Side-chain substitutions in a nanobody against ribosomal protein bS20

The target was bS20, a protein of the small subunit of the bacterial ribosome. The site modelled for the nanobody comprised two helix ends and the loops following them, one near the middle of the chain and the other at the C-terminus.

Target sequence: MRLVANTKSAKKRILIIRKRTMRNKAIRSAVKTAIKKFEMALKVKPAEEARELLRQAVRALDKAVTKGVIHKNTASRKKSRLTRKFNSVYKAS

Starting nanobody sequence: QLQLVESGGGLVQAGGSMRLSCAASRNIVDFVMGWHRQAPGKQRELVAKIYAVNPYYADSVKGRFTISRDNTKNTVYLQMNSLKVEDTAVYYCAAYDFPRDEAYWGQGTQVTVSS

Predicted complex (target, then binder):
């Protein structure tokens, strides 16, 4: 027997996948935007402004991990790199 | 691969001024450029550094020293004003290539501040 009777279930699954795909794309975009804003601030902004943008990038990375968009190890490496770059510009060491 | 050559050091009286130059062998746009110093018997310490137009100064030199760069000449400068005897040291130019985690150092130039 063909599963024509499951057309309602198939339509529901497609909508769930589409919603999840759009959410994941938005989360990845928010991470990229936050990192880009921070890296641009390193060139021209004072430490307090760059530190706030660093915090925003860290929050975006943490959200991406919580939502399953990136692995926690990937987020940890990215946070470490961003923090080291902040220190290389604004701190003694 | 990247060579740094300092110049401009010498003898100066306390209260005087001096400008150090650091000529790089190639483009320095993407480096964190800096000046460190080492007095006899002491550890090398950061004096100032600059990334793009963002400078950083050690507390001991804030307001007296100014770091600048001229990317067209691949050169970094340290303008030192209101010099003190405790500024006496060998001054080293440094370049940090963050993506490659590599640091390059010049040979140093002696600055001696007499009272």
């Amino acid at each position: 027997m063909r599963l024509v009777a499951n057309t309602k279930s198939a339509k529901k699954r497609i909508l769930i996948i589409r919603k999840r795909t759009m959410r994941n794309k938005a989360i990845r975009s928010a991470v990229k935007t936050a990192i880009k804003k921070f890296e641009m601030a390193l060139k021209v902004k004072p430490a307090e402004e760059a530190r706030e943008l660093l915090r925003q990038a860290v929050r975006a990375l943490d959200k991406a991990v919580t939502k399953g968009v990136i692995h926690k190890n990937t987020a940890s490496r990215k946070k470490s790199r961003l923090t080291r770059k902040f220190n290389s510009v604004y701190k003694a060491s | 691969q990247l060579q740094l050559v300092e110049s401009g050091g010498g003898l100066v009286q306390a209260g005087g001024s001096m400008r150090l130059s650091c000529a790089a062998s190639r483009n320095i746009v993407d480096f964190v450029m800096g000046w460190h110093r080492q007095a006899p018997g002491k550890q090398r310490e950061l004096v100032a550094k600059i990334y793009a137009v963002n400078p950083y100064y050690a507390d001991s030199v804030k307001g007296r020293f100014t770091i600048s760069r001229d990317n067209t000449k691949n050169t970094v400068y340290l303008q030192m004003n209101s010099l003190k005897v405790e500024d006496t040291a060998v001054y080293y130019c440094a370049a940090y290539d963050f993506p490659r985690d590599e640091a390059y150092w010049g040979q140093g130039t002696q600055v001696t501040v007499s009272s």

Residues are numbered sequentially along each chain, without an antibody numbering scheme. All structures and binding outcomes described here came from computation, and none was measured.

In the starting model, the nanobody's second complementarity-determining region (CDR2) supplied most of the interface, spanning target residues Leu42 to Lys45 and Ser88 to Ala92. From CDR3, Tyr96 lay against target Ser88 and Phe98 against target Lys85, while framework Leu46 touched target Ala92. Each variant was made from, and compared with, the working design, meaning the best sequence up to that point.

1. Lys49Trp lowered the predicted affinity. In the starting design, this CDR2 lysine hydrogen-bonded to the backbone of target Ser88 and Lys91 and rested against Val89. A lysine's amino group suits the end of a helix, where backbone carbonyls lack their usual partners. The rigid indole of tryptophan probably could not serve them in the same way, although the variant could not be placed reliably enough to confirm this.

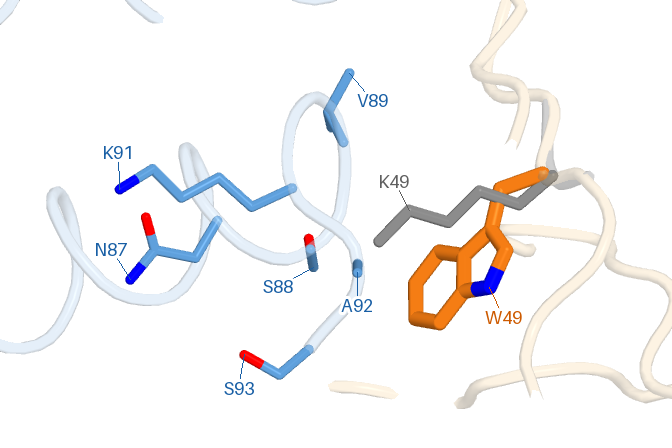
Lys49Trp laid onto the earlier pose beside target Asn87 to Ser93, with the old side chain in gray, the new one in orange and target residues in blue. Here and below, any dashes link polar atoms that lie close in one sampled model; the text counts only contacts that most of the models share.

2. With Lys49Phe + Phe98Tyr, the modelled interaction became weaker. The first substitution removed the amino group that bonded to the target backbone, and the second added a hydroxyl to the CDR3 ring lying on target Lys85. No dependable binding geometry emerged, and the effects of the two changes could not be separated.

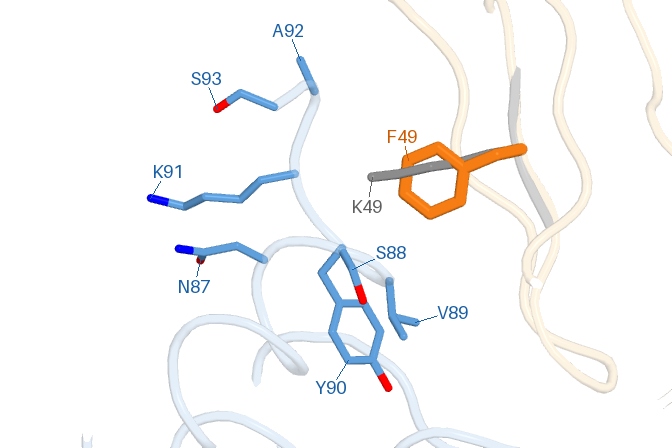
Lys49Phe superimposed on the earlier pose, with target Asn87 to Ser93.

3. Tyr51Met was predicted to be harmful. The CDR2 tyrosine had bridged both halves of the site, touching target Leu42 and Lys43 on one side and Val89 on the other. Methionine is hydrophobic but narrower and more flexible, so it may have been a poor replacement for a broad, flat ring. Its own contacts remained uncertain.

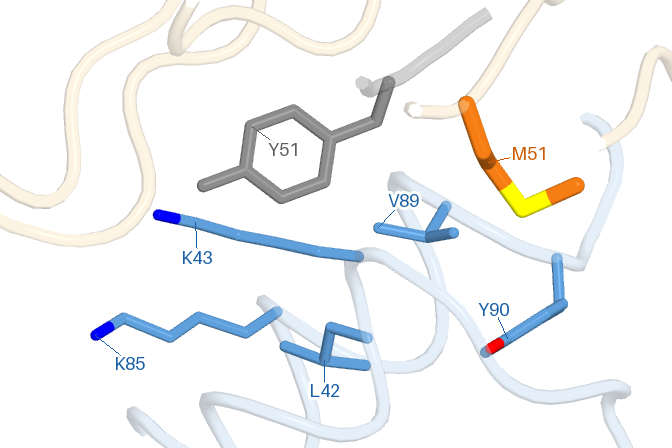
Tyr51Met among target Leu42, Lys43, Lys85, Val89 and Tyr90.

4. Lys49Gln + Ala52Ile gave a lower predicted affinity. Glutamine can donate hydrogen bonds, but it is shorter than lysine and uncharged, while isoleucine added branched bulk where the CDR2 alanine had met target Lys43. Either change could have been responsible, and the model offered no trustworthy arrangement of the complex.

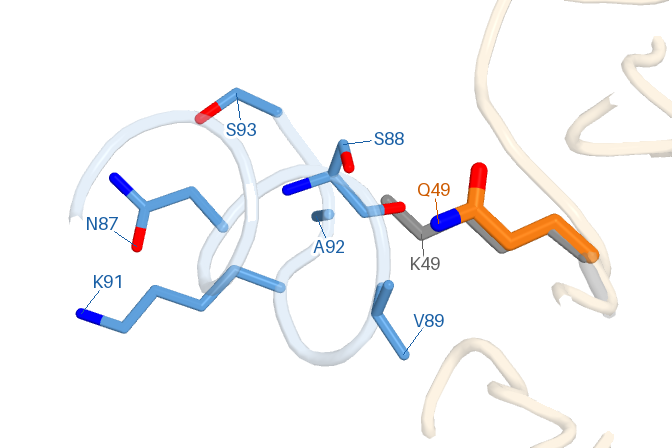
Lys49Gln laid onto the earlier pose near target Ser88, Val89 and Lys91.

5. After Tyr51Asp + Tyr56Gln, predicted affinity fell. Two CDR2 rings were removed together: the bridging Tyr51, and Tyr56, which had lain along target Tyr90, Lys91 and Ala92. The new contacts could not be established. A small, charged aspartate would be a poor partner for target Leu42 and Val89, but its share of the loss was not isolated.

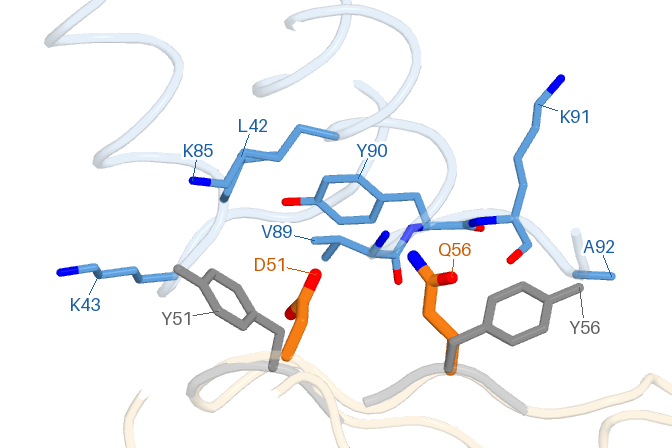
Tyr51Asp + Tyr56Gln on the earlier pose, with target Leu42, Lys43, Lys85 and Val89 to Ala92.

6. Lys49Ile + Val53Met weakened the modelled interaction. Binder Val53 had touched target Val44 and formed a main-chain hydrogen bond with the backbone of target Lys43. Methionine could in principle keep that bond, whereas an isoleucine side chain could make none of those formed by Lys49. This suggested position 49 as a cause, though the variant had no well-defined placement.

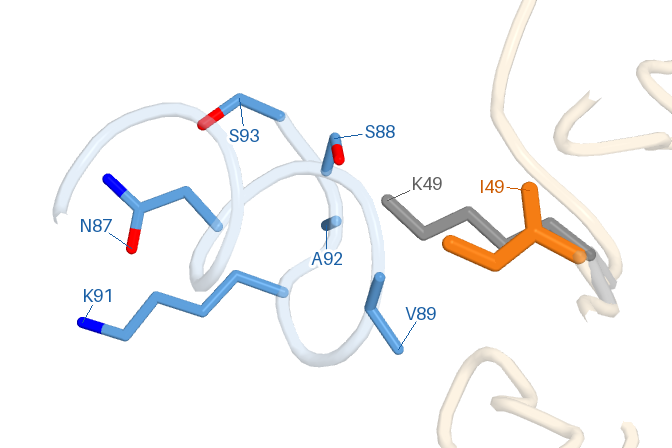
Lys49Ile overlaid on the earlier pose beside target Ser88, Val89 and Lys91.

7. Lys49Phe, this time alone, lowered the predicted affinity. The complex again could not be modelled with confidence. The substitution was thus sufficient for a loss without Phe98Tyr, supporting the inference that a nonpolar ring could not replace hydrogen bonds to the backbone of target Ser88 and Lys91. The starting sequence remained the working design.

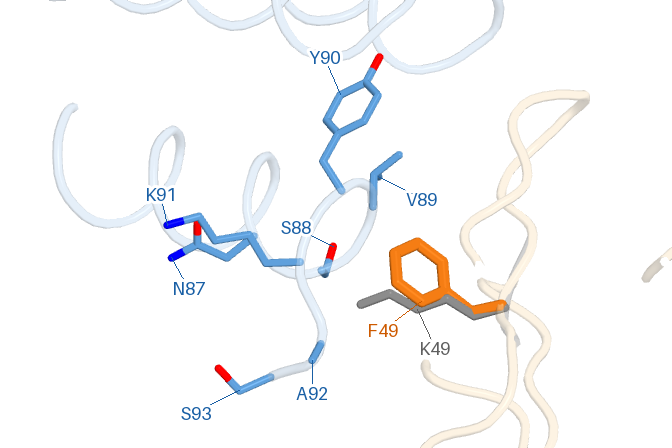
The single substitution Lys49Phe on the earlier pose, alongside target Asn87 to Ser93.

8. Tyr56Val raised the predicted affinity. Valine kept the contacts with target Tyr90 and Ala92 and gave up the one with Lys91, while Val32 in CDR1 came to rest against target Ser88. A compact hydrophobic group was apparently enough beside the target's C-terminal tail, and it may have let the nanobody settle a little differently. This variant became the working design.

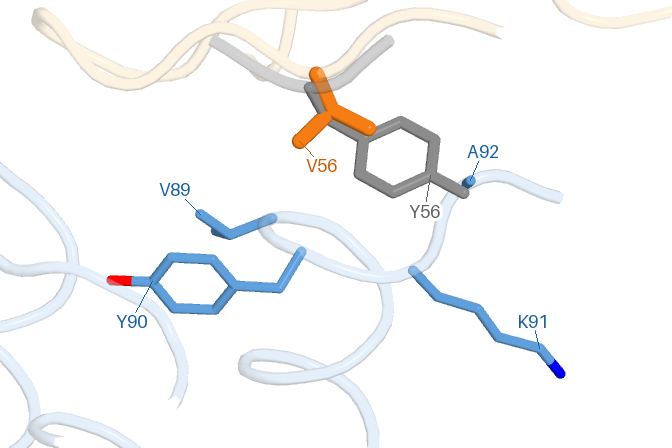
Tyr56Val beside target Val89, Tyr90, Lys91 and Ala92.

9. With Lys49Leu + Ala52Arg, predicted affinity fell sharply. In the working design, Lys49 hydrogen-bonded to the backbone of target Asn87, Ser88 and Lys91, which a leucine side chain cannot do. Arginine also brought a long, positive side chain to a position next to target Lys43. Both were plausible penalties, but no reliable structure was available to distinguish them.

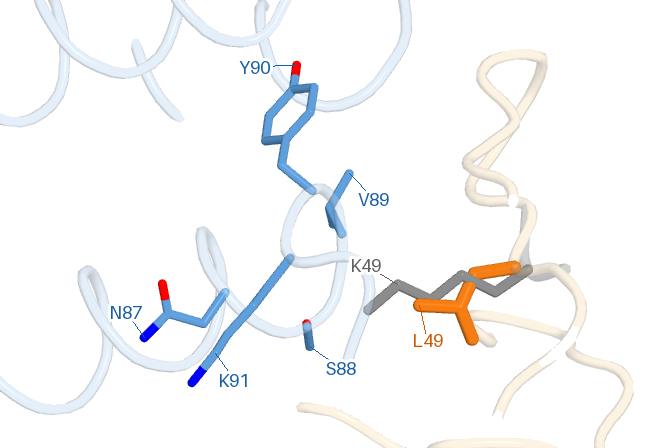
Lys49Leu laid onto the earlier pose, with target Asn87 to Lys91.

10. Lys49Gln + Asn54Leu made the modelled interaction much weaker. Asn54 in CDR2 had tied the two parts of the site together, hydrogen-bonding to the backbone of target Leu42 and Lys45 and also to Tyr90. Leucine is of similar size but has no polar group. The variant's position on the target was unresolved, and disturbing two polar anchors at once was a likely reason for the large loss.

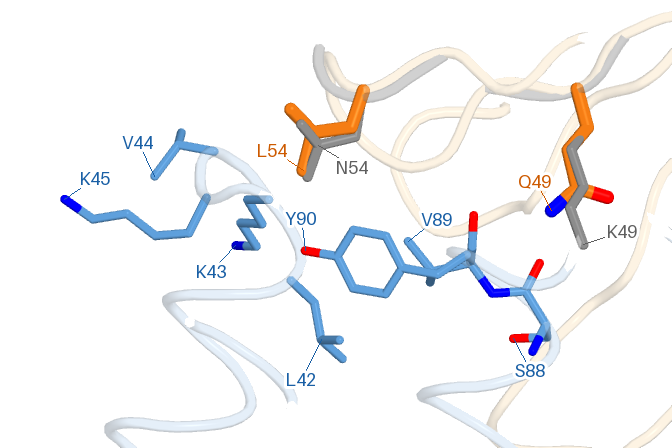
Lys49Gln + Asn54Leu on the earlier pose, with target Leu42 to Lys45 and Ser88 to Tyr90.

11. Val32Leu + Glu102Arg was predicted to be helpful. Leucine retained the contact with target Ser88, and CDR3 position 102 had no lasting target contact before or after. Elsewhere, binder Phe98 left target Arg81 and gained Ser88 and Val89, while binder Tyr96 lost target Ser88 and Lys49 lost its bond to target Asn87. The larger leucine may have encouraged this repacking, but neither substitution was tested alone. Both were carried forward.

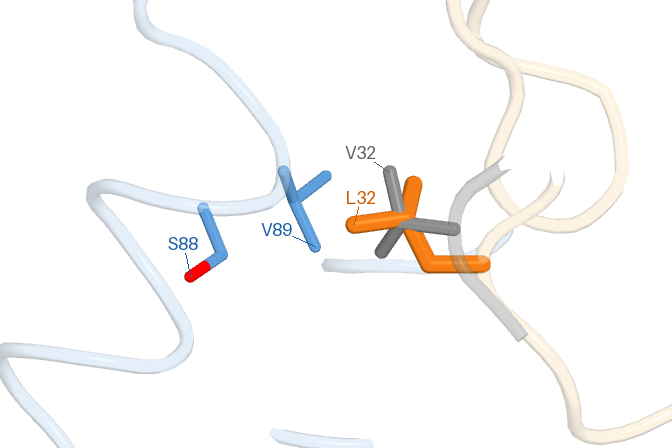
Val32Leu next to target Ser88 and Val89.

12. For Ala52Gly + Ala103Arg, the predicted affinity was higher. Glycine only grazed target Lys43, against which alanine had packed, and neither residue at CDR3 position 103 engaged the target steadily. Binder Asn54 added close packing against target Tyr90. Glycine's backbone freedom might have eased the fit of CDR2, although the contacts did not establish which change mattered. The pair entered the working design.

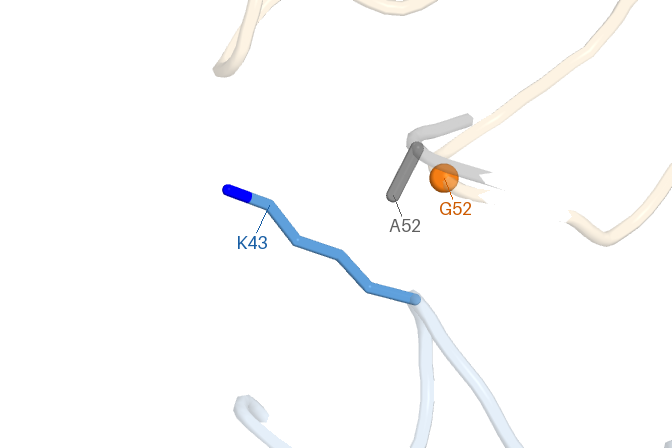
Ala52Gly beside target Lys43.

13. Gly52Glu lowered the predicted affinity greatly. The glutamate lay against target Lys43, but formed no salt bridge despite their opposite charges. The contacts did not explain so large a loss. One possibility was that the carboxylate was partly shielded from water without gaining a compensating interaction.

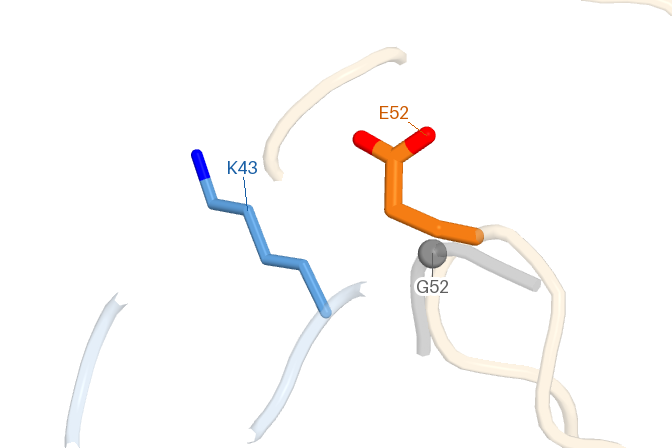
Gly52Glu with target Lys43.

14. Gly52Lys was predicted to be harmful. The lysine found no stable partner on the target, and the nanobody adopted a different pose. Repulsion from target Lys43 may have contributed, but simple charge matching could not account for this position, since glutamate had also been unfavorable.

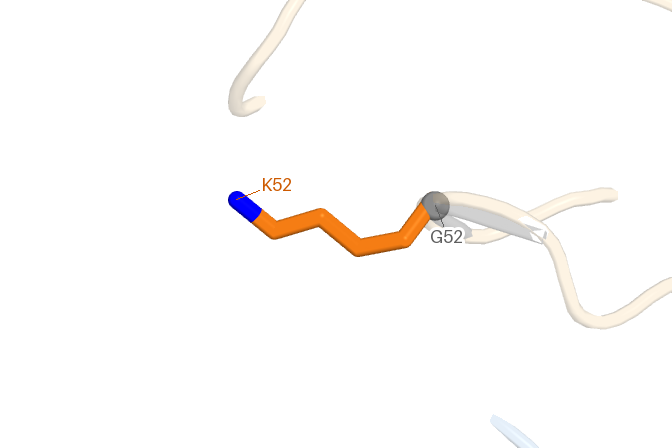
Gly52Lys with the old binder laid onto the new pose and no target residue near enough to be drawn.

15. Gly52His left the predicted affinity about the same. Histidine leaned on target Lys43, and binder Asn54 gained packing against target Lys43 and Val44. However, the working design's salt bridge between CDR1 Asp30 and target Lys43 was lost, so gains and losses may have cancelled. Position 52 evidently had room for a larger residue, suggesting that size alone had not caused the glutamate and lysine results. Glycine was retained.

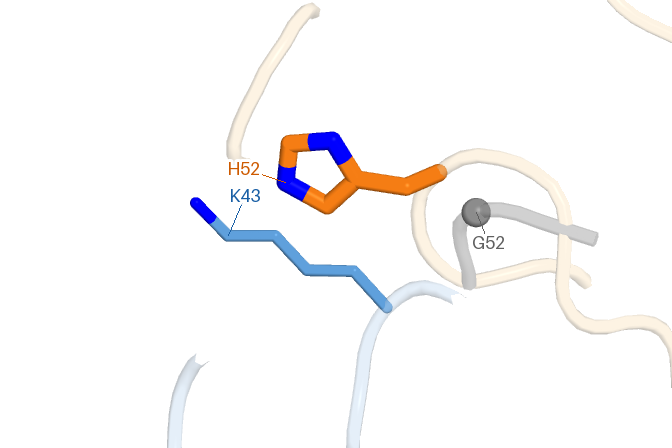
Gly52His alongside target Lys43.

16. With Asn54Leu + Phe98Trp, the modelled interaction became far weaker. Leucine touched target Val44 and Lys45, but the asparagine's hydrogen bonds to Leu42, Lys45 and Tyr90 were gone. Tryptophan stayed on target Lys85 and Val89 while losing Ser88. Both variants containing Asn54Leu fared very poorly, which pointed to the lost hydrogen bonds, although each carried a second change.

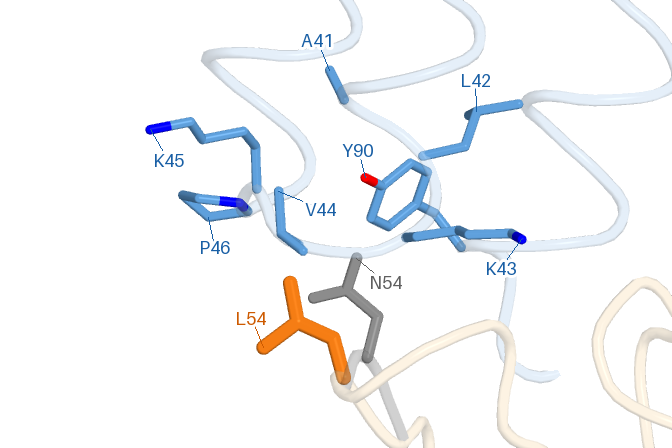
Asn54Leu among target Ala41 to Pro46 and Tyr90.

The best design overall was variant 12, which differed from the start by Val32Leu + Ala52Gly + Tyr56Val + Glu102Arg + Ala103Arg. Its predicted affinity was much higher than that of the starting nanobody, and its interface was modelled with moderate confidence.

Final nanobody sequence: QLQLVESGGGLVQAGGSMRLSCAASRNIVDFLMGWHRQAPGKQRELVAKIYGVNPVYADSVKGRFTISRDNTKNTVYLQMNSLKVEDTAVYYCAAYDFPRDRRYWGQGTQVTVSS

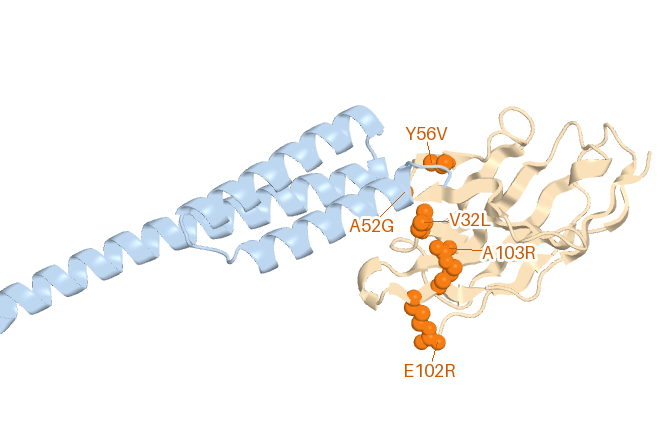
The whole final complex, with the target in pale blue, the nanobody in pale orange and side chains that differ from the start as orange spheres.

Against this target, the predictions favored a binder whose CDR2 offered hydrogen bonds to the exposed backbone at both helix ends. Binder Lys49 served target Ser88 and Lys91, Asn54 served Leu42 and Lys45 while also bonding to Tyr90, and the main chain of Val53 paired with that of target Lys43. Every variant that replaced Lys49 or Asn54 had lower predicted affinity, although only the aromatic replacements of Lys49 were examined alone.

Around these polar anchors, the favored design used an aromatic Tyr51 to span target Leu42, Lys43 and Val89, and a compact hydrophobic Val56 against target Tyr90 and Ala92. Binder Phe98 and Leu32 covered the helix face formed by target Lys85, Ser88 and Val89, and binder Asp30 paired with target Lys43. Glycine or histidine suited binder position 52. The arginines at 102 and 103 accompanied gains but made no steady target contact, so their value remained unproven. The predictions argued against trading the polar anchors for hydrophobic side chains, removing the ring at position 51, or placing a charge of either sign at position 52.